Side-chain choices in a minibinder for an antibiotic biosynthesis monooxygenase

The target is an antibiotic biosynthesis monooxygenase, or possibly one domain of it. The site addressed by this 79-residue minibinder spans helices and neighbouring loops, with a mix of aromatic, small polar and charged residues.

Target sequence: MIMRTWRGWTRREDADAYADYLMETGHPGYVSTPGNQGVTFTRRDDGDRTEFFLVTLWESWEAVRAFAGDEPGTAVFYPQDDRYLVDRETTVDHFEVFAH

Starting binder: QRFPPSASPAERRRLAGIIAESEELLRLIAPVDTEEARAIIREARELIAAVRRGENPGIARLWSQLFWLMRVYADYLAQ

Structure prediction before any mutation:
């Protein structure tokens, strides 16, 4: 089982809109993808910004590559992300889940 | 860096379905001539072309592009 993680930051006033955007665009695609084992999207305020921490679980590296393409460690950004994100990770971290 | 071979049969069906829906939406929204719609259409065509060249952009990117095509179409119908 593989865990994928990513972080991004919005202005606090944009956080609700970005959360709605994630639920409209990203979340359904994750949940419906073969080999997905879970989706957990989190947020917390950090001064005048809101941090988003996105966690997804995958049964195998084959499932990760089918979902993320040939470069799964490179973050992919959508047209609307530039409207919301004031900072972002350009990479996606992967972890082997050894206990769950 | 080397990754395992892609896609199970289910994953391949998911990909094919997304592309088929995207191509239909591209036909339906062809009359839409806003700057935002043109950018979305151009990106969708480039992504489909990459898949046809044998590239694997992943289900995530294809799904997001399908969502944006559906949004363009919904806005067009609402006018």

All structures and outcomes here are computed from models of the interface, not measured. Each trial mutates the current lead, the best binder so far, and is compared with it.

1. What happens on changing the binder's proline 4 to aspartate? The proline sits in a loop with no consistent target contact. The variant is a poorer predicted binder and cannot be placed reliably on the target. The contacts do not explain why.

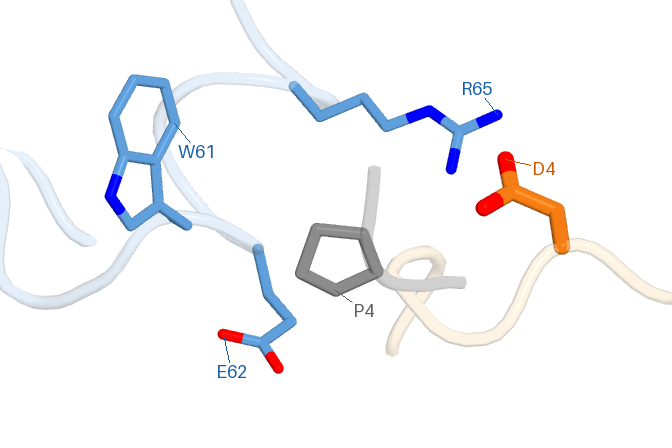
Binder proline 4 (gray) to aspartate (orange), overlaid on the earlier pose, with target Trp61, Glu62 and Arg65 in blue. Only one of the repeated predictions is pictured each time, with dashes for its possible hydrogen bonds; the discussion ignores those that don't recur across predictions.

2. How does proline 57 to aspartate fare? This binder loop residue only grazes target Ala68 and Gly69. The mutation is predicted to diminish binding, and the binder's position becomes uncertain. The loop may need proline's rigidity, or a negative charge may be unwelcome near target Asp70 and Glu71.

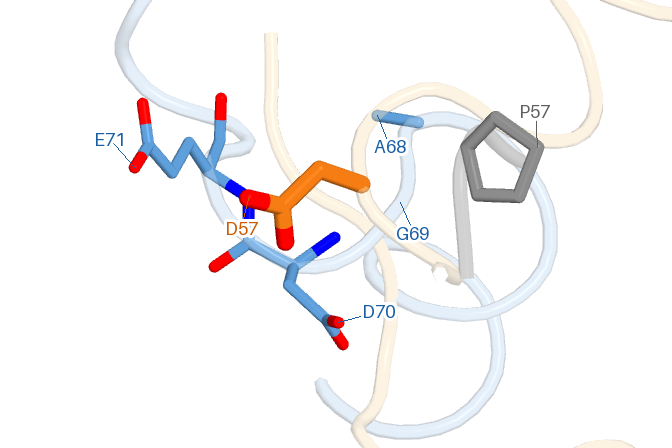
Binder proline 57 to aspartate, overlaid on the earlier pose, with target Ala68, Gly69, Asp70 and Glu71.

3. What follows from phenylalanine 67 to serine? The ring, on the binder's third helix, rests against target Glu24 and Thr25. Serine comes out behind in the prediction, with no dependable docking. It is probably too small to cover the same surface.

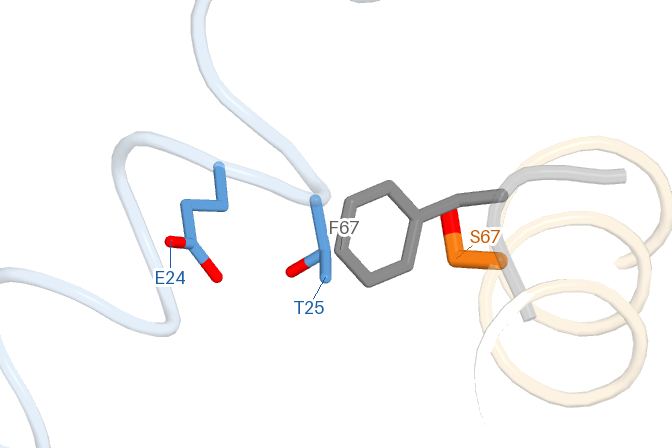
Binder phenylalanine 67 to serine, with target Glu24 and Thr25.

4. What about arginine 61 to leucine? Also on the binder's third helix, the arginine leans on target Val76. The result is a poorer predicted binder with no settled placement. Although leucine might seem a natural partner for valine, arginine's reach or polar tip may matter more here.

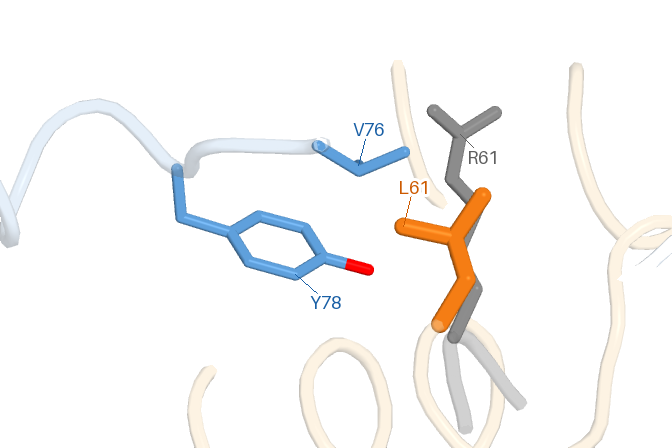
Binder arginine 61 to leucine, with target Val76 and Tyr78.

5. What is the joint effect of phenylalanine 3 to asparagine, alanine 7 to glycine and glutamate 36 to aspartate? The first two are binder loop residues without lasting target contacts, while Glu36, on the second helix, forms a salt bridge with target Arg83. Together the mutations are predicted to diminish binding, and no reliable complex emerges. A shorter acid might miss the arginine, but no single mutation can be blamed.

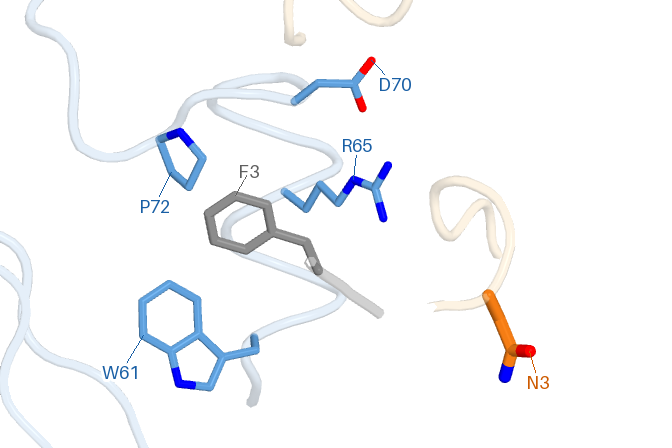
Binder phenylalanine 3 to asparagine, overlaid on the earlier pose, with target Trp61, Arg65, Asp70 and Pro72.

6. What does phenylalanine 3 to methionine do by itself? This binder loop residue has no regular partner on the target. The two designs come out about level in the prediction, so the starting design remains the current lead. Methionine merely brushes target Ala66, apparently too lightly to matter.

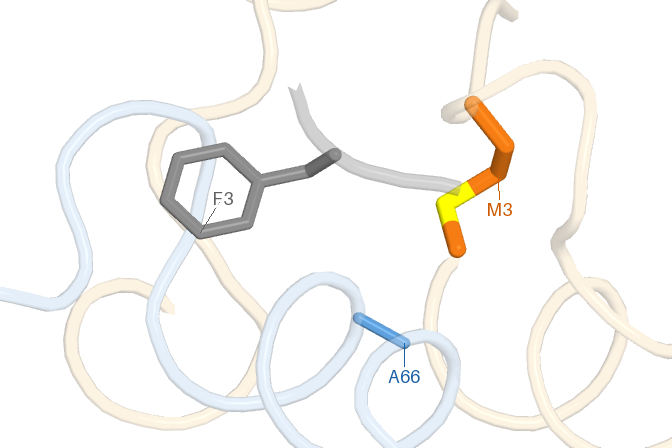
Binder phenylalanine 3 to methionine, with the old binder overlaid on the new pose and target Ala66 drawn.

7. How does proline 4 to glutamine compare? The binder's loop proline, as before, makes no persistent target contact. Glutamine comes out behind in the prediction, leaving the docking unresolved. Since a neutral replacement shares aspartate's fate, proline's restraint on the backbone may be what counts.

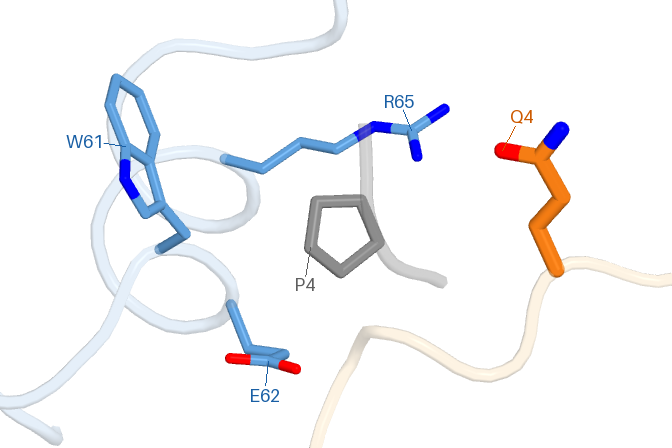
Binder proline 4 to glutamine, overlaid on the earlier pose, with target Trp61, Glu62 and Arg65.

8. What comes of tryptophan 68 to aspartate? On the binder's third helix, the tryptophan lies against target Tyr21 and Gln80. This variant is a poorer predicted binder and finds no convincing position. A short, charged side chain probably cannot replace the broad ring's packing.

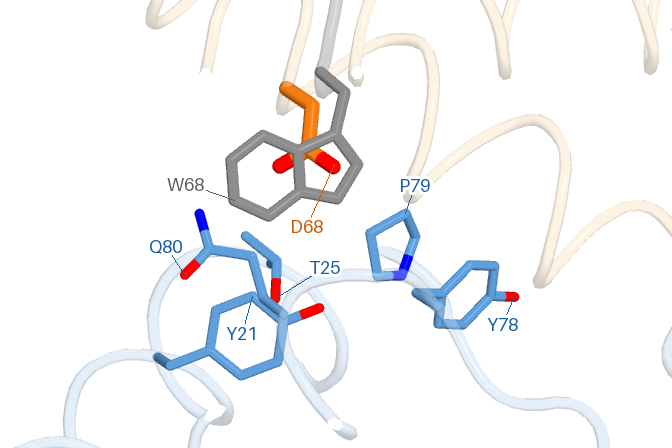
Binder tryptophan 68 to aspartate, with target Tyr21, Thr25, Tyr78 and Gln80.

9. Where does arginine 14 to methionine rank? From the binder's first helix, the arginine hydrogen-bonds to target Ser32 and touches Pro34. The mutation is predicted to boost binding greatly, and the variant becomes the current lead. Methionine lies along target Ser32, Thr33 and Pro34, while binder Asn56 gains a hydrogen bond to target Asp70. A flexible nonpolar chain probably fits this patch without the cost of partly burying a charge.

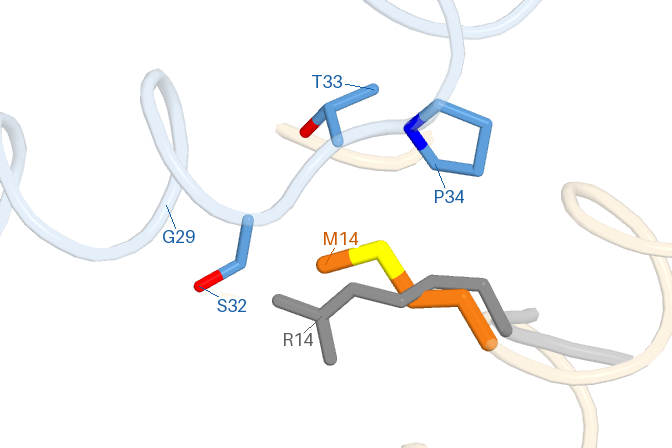
Binder arginine 14 to methionine, with target Gly29, Ser32, Thr33 and Pro34.

10. What happens with asparagine 56 to phenylalanine? This binder loop residue hydrogen-bonds to the backbone of target Arg65, nestles against Gly69 and Asp70, and bonds to Asp70 through both side chain and backbone. The variant is a far poorer predicted binder, with no trustworthy placement. The ring cannot make asparagine's side-chain hydrogen bonds and may also crowd the target loop.

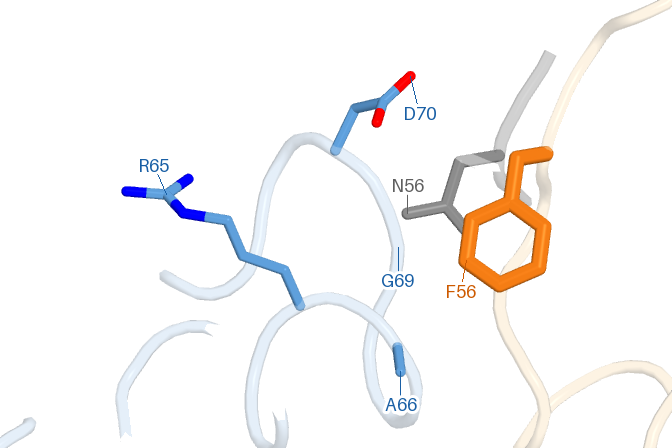
Binder asparagine 56 to phenylalanine, with target Arg65, Ala66, Gly69 and Asp70.

11. How does methionine 14 to leucine fare? The binder's methionine covers target Ser32, Thr33 and Pro34. Leucine comes out behind in the prediction. It only skims those residues, and binder Trp63 loses its hydrogen bond to the backbone of target Thr25. Shape seems to matter here as well as nonpolar character.

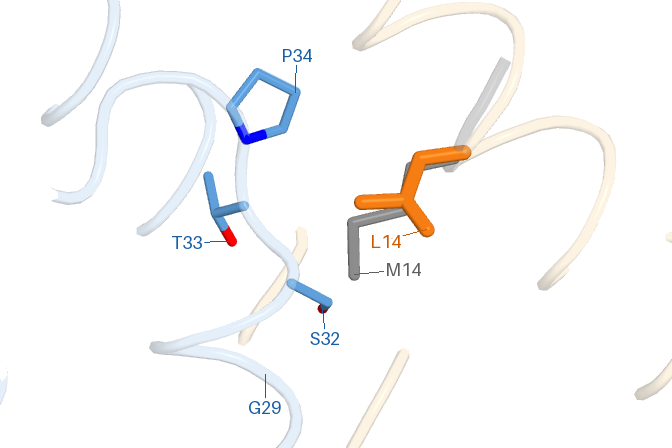
Binder methionine 14 to leucine, with target Gly29, Ser32, Thr33 and Pro34.

12. What does serine 64 to histidine do? The serine, on the binder's third helix, touches target Tyr78. Histidine gives a better predicted binder and joins Met14 in the current lead. Its ring meets both Tyr21 and Tyr78 of the target, and binder Arg61 now reaches Tyr78 too. The larger side chain likely fills space that serine leaves open.

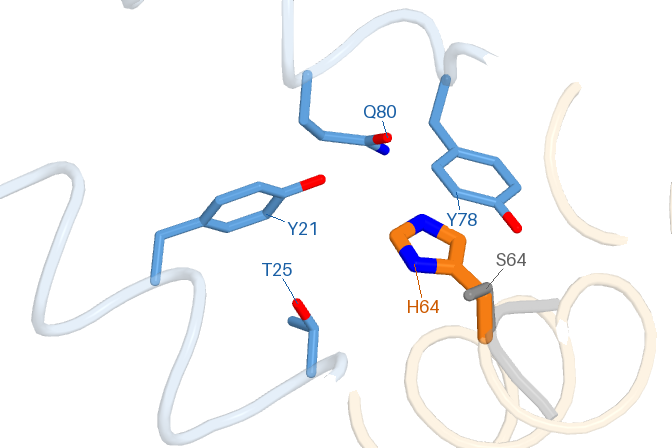
Binder serine 64 to histidine, with target Tyr21, Thr25, Tyr78 and Gln80.

13. What about isoleucine 59 to glutamate? This residue of the binder's third helix sits against target Ala66, and its backbone hydrogen-bonds to those of Ala66 and Phe67. The mutation is predicted to diminish binding sharply, leaving no well-defined complex. Burying a charge beside the paired backbones is probably costly.

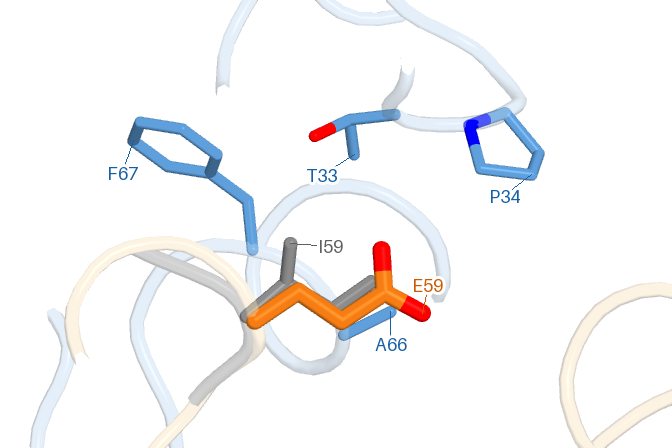
Binder isoleucine 59 to glutamate, with target Thr33, Pro34, Ala66 and Phe67.

14. How do methionine 14 to tyrosine, glycine 58 to leucine and tryptophan 68 to glutamine act together? In the current lead, the methionine contacts target Ser32 and Thr33, the loop glycine grazes target Ala66 through Gly69, and the tryptophan meets target Gln80. The combination comes out far behind in the prediction and has no clear docking. Crowding at binder position 14 or 58, or lost packing at 68, could each contribute, and this trial cannot separate them.

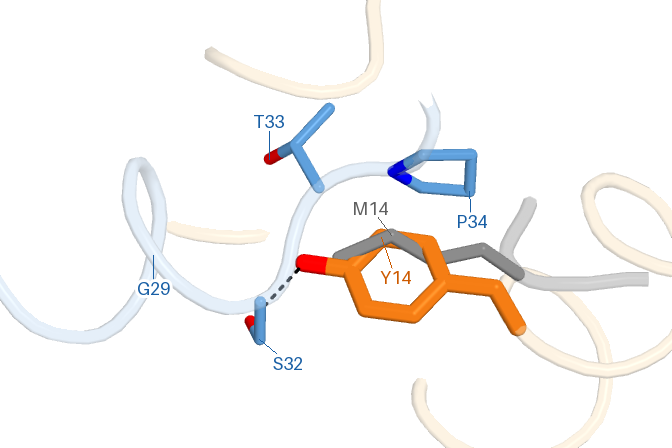
Binder methionine 14 to tyrosine, with target Gly29, Ser32, Thr33 and Pro34.

15. What follows from the charge reversal of glutamate 11 to lysine? On the binder's first helix, the glutamate rests against target Pro34 and Ala66. Lysine makes a poorer predicted binder. It keeps the Ala66 contact but loses Pro34, so reduced packing may be responsible, although the charge could also play a part.

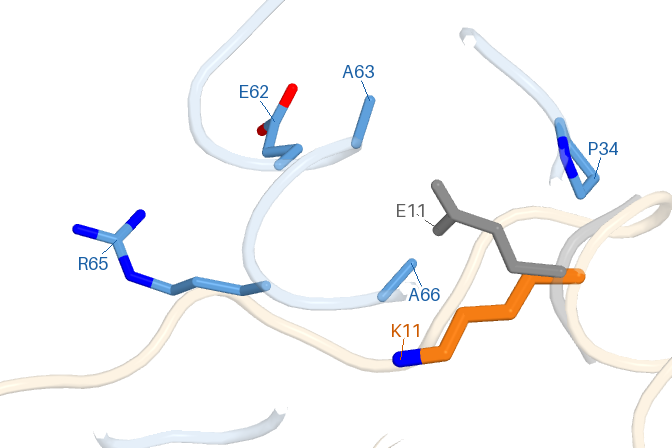
Binder glutamate 11 to lysine, with target Pro34, Glu62, Arg65 and Ala66.

16. How does histidine 64 to phenylalanine compare? The binder's histidine touches target Tyr21 and Tyr78. The swap is predicted to diminish binding. Phenylalanine keeps target Tyr78 but trades Tyr21 for Thr25 and Gly26, and binder Arg61 loses its contact with Tyr78. The smaller, polar ring appears to sit better between the tyrosines.

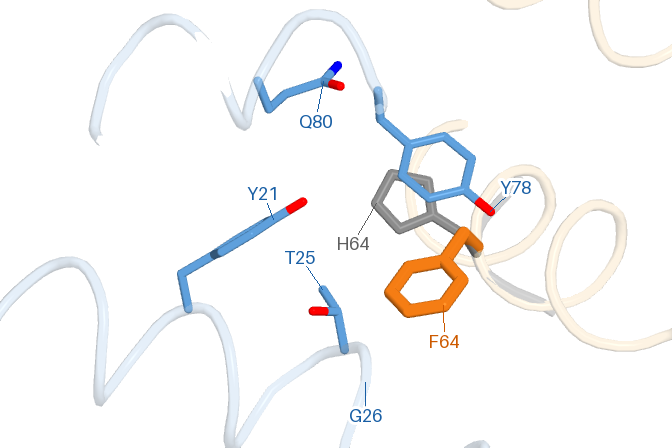
Binder histidine 64 to phenylalanine, with target Tyr21, Thr25, Gly26 and Tyr78.

17. What comes of asparagine 56 to aspartate? The binder's asparagine still hydrogen-bonds to target Asp70 and the Arg65 backbone, and lies against Gly69. Aspartate comes out far behind in the prediction. The backbone bond to Asp70 survives, but the side-chain bonds vanish and two negative charges sit close together. Binder Ile59 gains contact with target Phe67, while binder His64 loses target Tyr21. Repulsion and the missing hydrogen-bond donor are the likely causes.

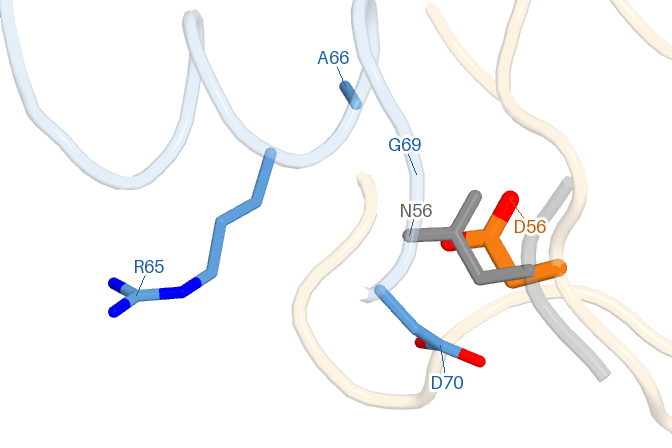
Binder asparagine 56 to aspartate, with target Arg65, Ala66, Gly69 and Asp70.

18. What is the combined effect of methionine 14 to valine, alanine 60 to glycine and phenylalanine 67 to tyrosine? The binder's methionine touches target Ser32 and Thr33. On its third helix, the alanine contacts target Phe67 and shares a backbone hydrogen bond with it, and the phenylalanine covers target Glu24 and Thr25. The set is predicted to boost binding and is carried forward. Valine meets target Pro34 instead, glycine keeps only the backbone bond, and tyrosine retains the ring's packing while adding a hydrogen bond to target Glu24. Binder Ile59 gains contact with target Thr33, and binder Trp63 a hydrogen bond to target Ser32. Binder Glu11 loses target Pro34, and binder Asn56 holds target Asp70 by the backbone alone. The new hydrogen bonds may outweigh these losses, but no single mutation can take the credit.

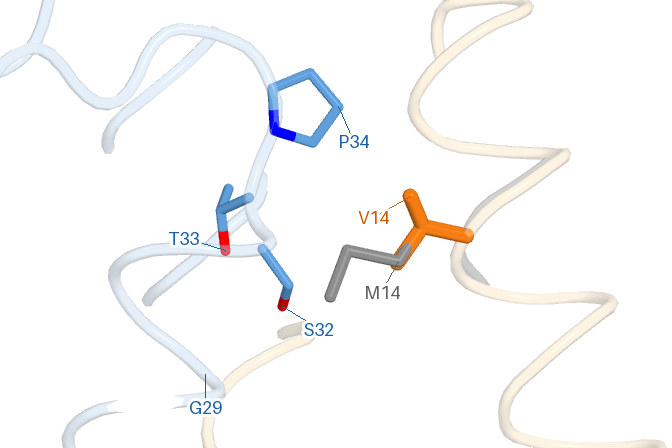
Binder methionine 14 to valine, with target Gly29, Ser32, Thr33 and Pro34.

The design from trial 18 is the best overall and a far better predicted binder than the start, with a confidently modelled interface. It differs from the start by Val14, Gly60, His64 and Tyr67.

Final binder: QRFPPSASPAERRVLAGIIAESEELLRLIAPVDTEEARAIIREARELIAAVRRGENPGIGRLWHQLYWLMRVYADYLAQ

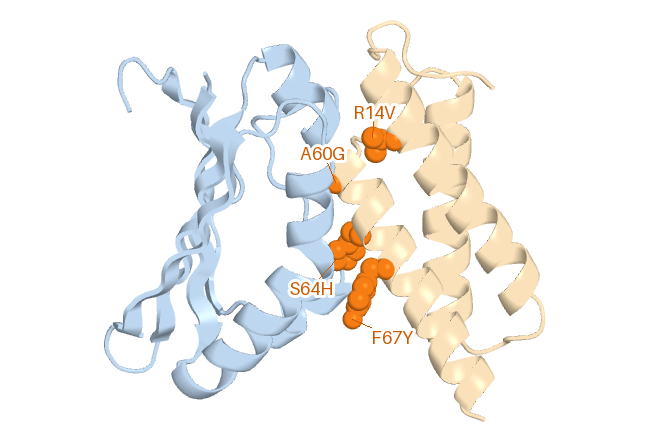
The final complex, with the target pale blue, the binder pale orange and side chains that differ from the start as orange spheres.

What does this target want from a binder? The predictions favor an interface carried by the binder's third helix and the loop before it. Position 56 calls for a neutral hydrogen-bond donor, asparagine, beside target Arg65 and Asp70. Nonpolar isoleucine suits position 59, where the backbones of binder residues 59 and 60 pair with target Ala66 and Phe67. Further along the helix, the models prefer arginine at 61, histidine at 64 between the target's tyrosines, and aromatic rings at 67 and 68. Binder Trp63 also lines the interface, though no trial varies it.

On the binder's first helix, the predictions favor glutamate at 11 and a well-fitting nonpolar residue at 14: methionine, or valine in the company of Gly60 and Tyr67, with leucine ranking below methionine. They weigh most heavily against an acid at 56 or 59 and a bulky ring at 56. They also disfavor small polar replacements for the rings at 67 and 68, and support keeping prolines 4 and 57 despite their scant contact with the target.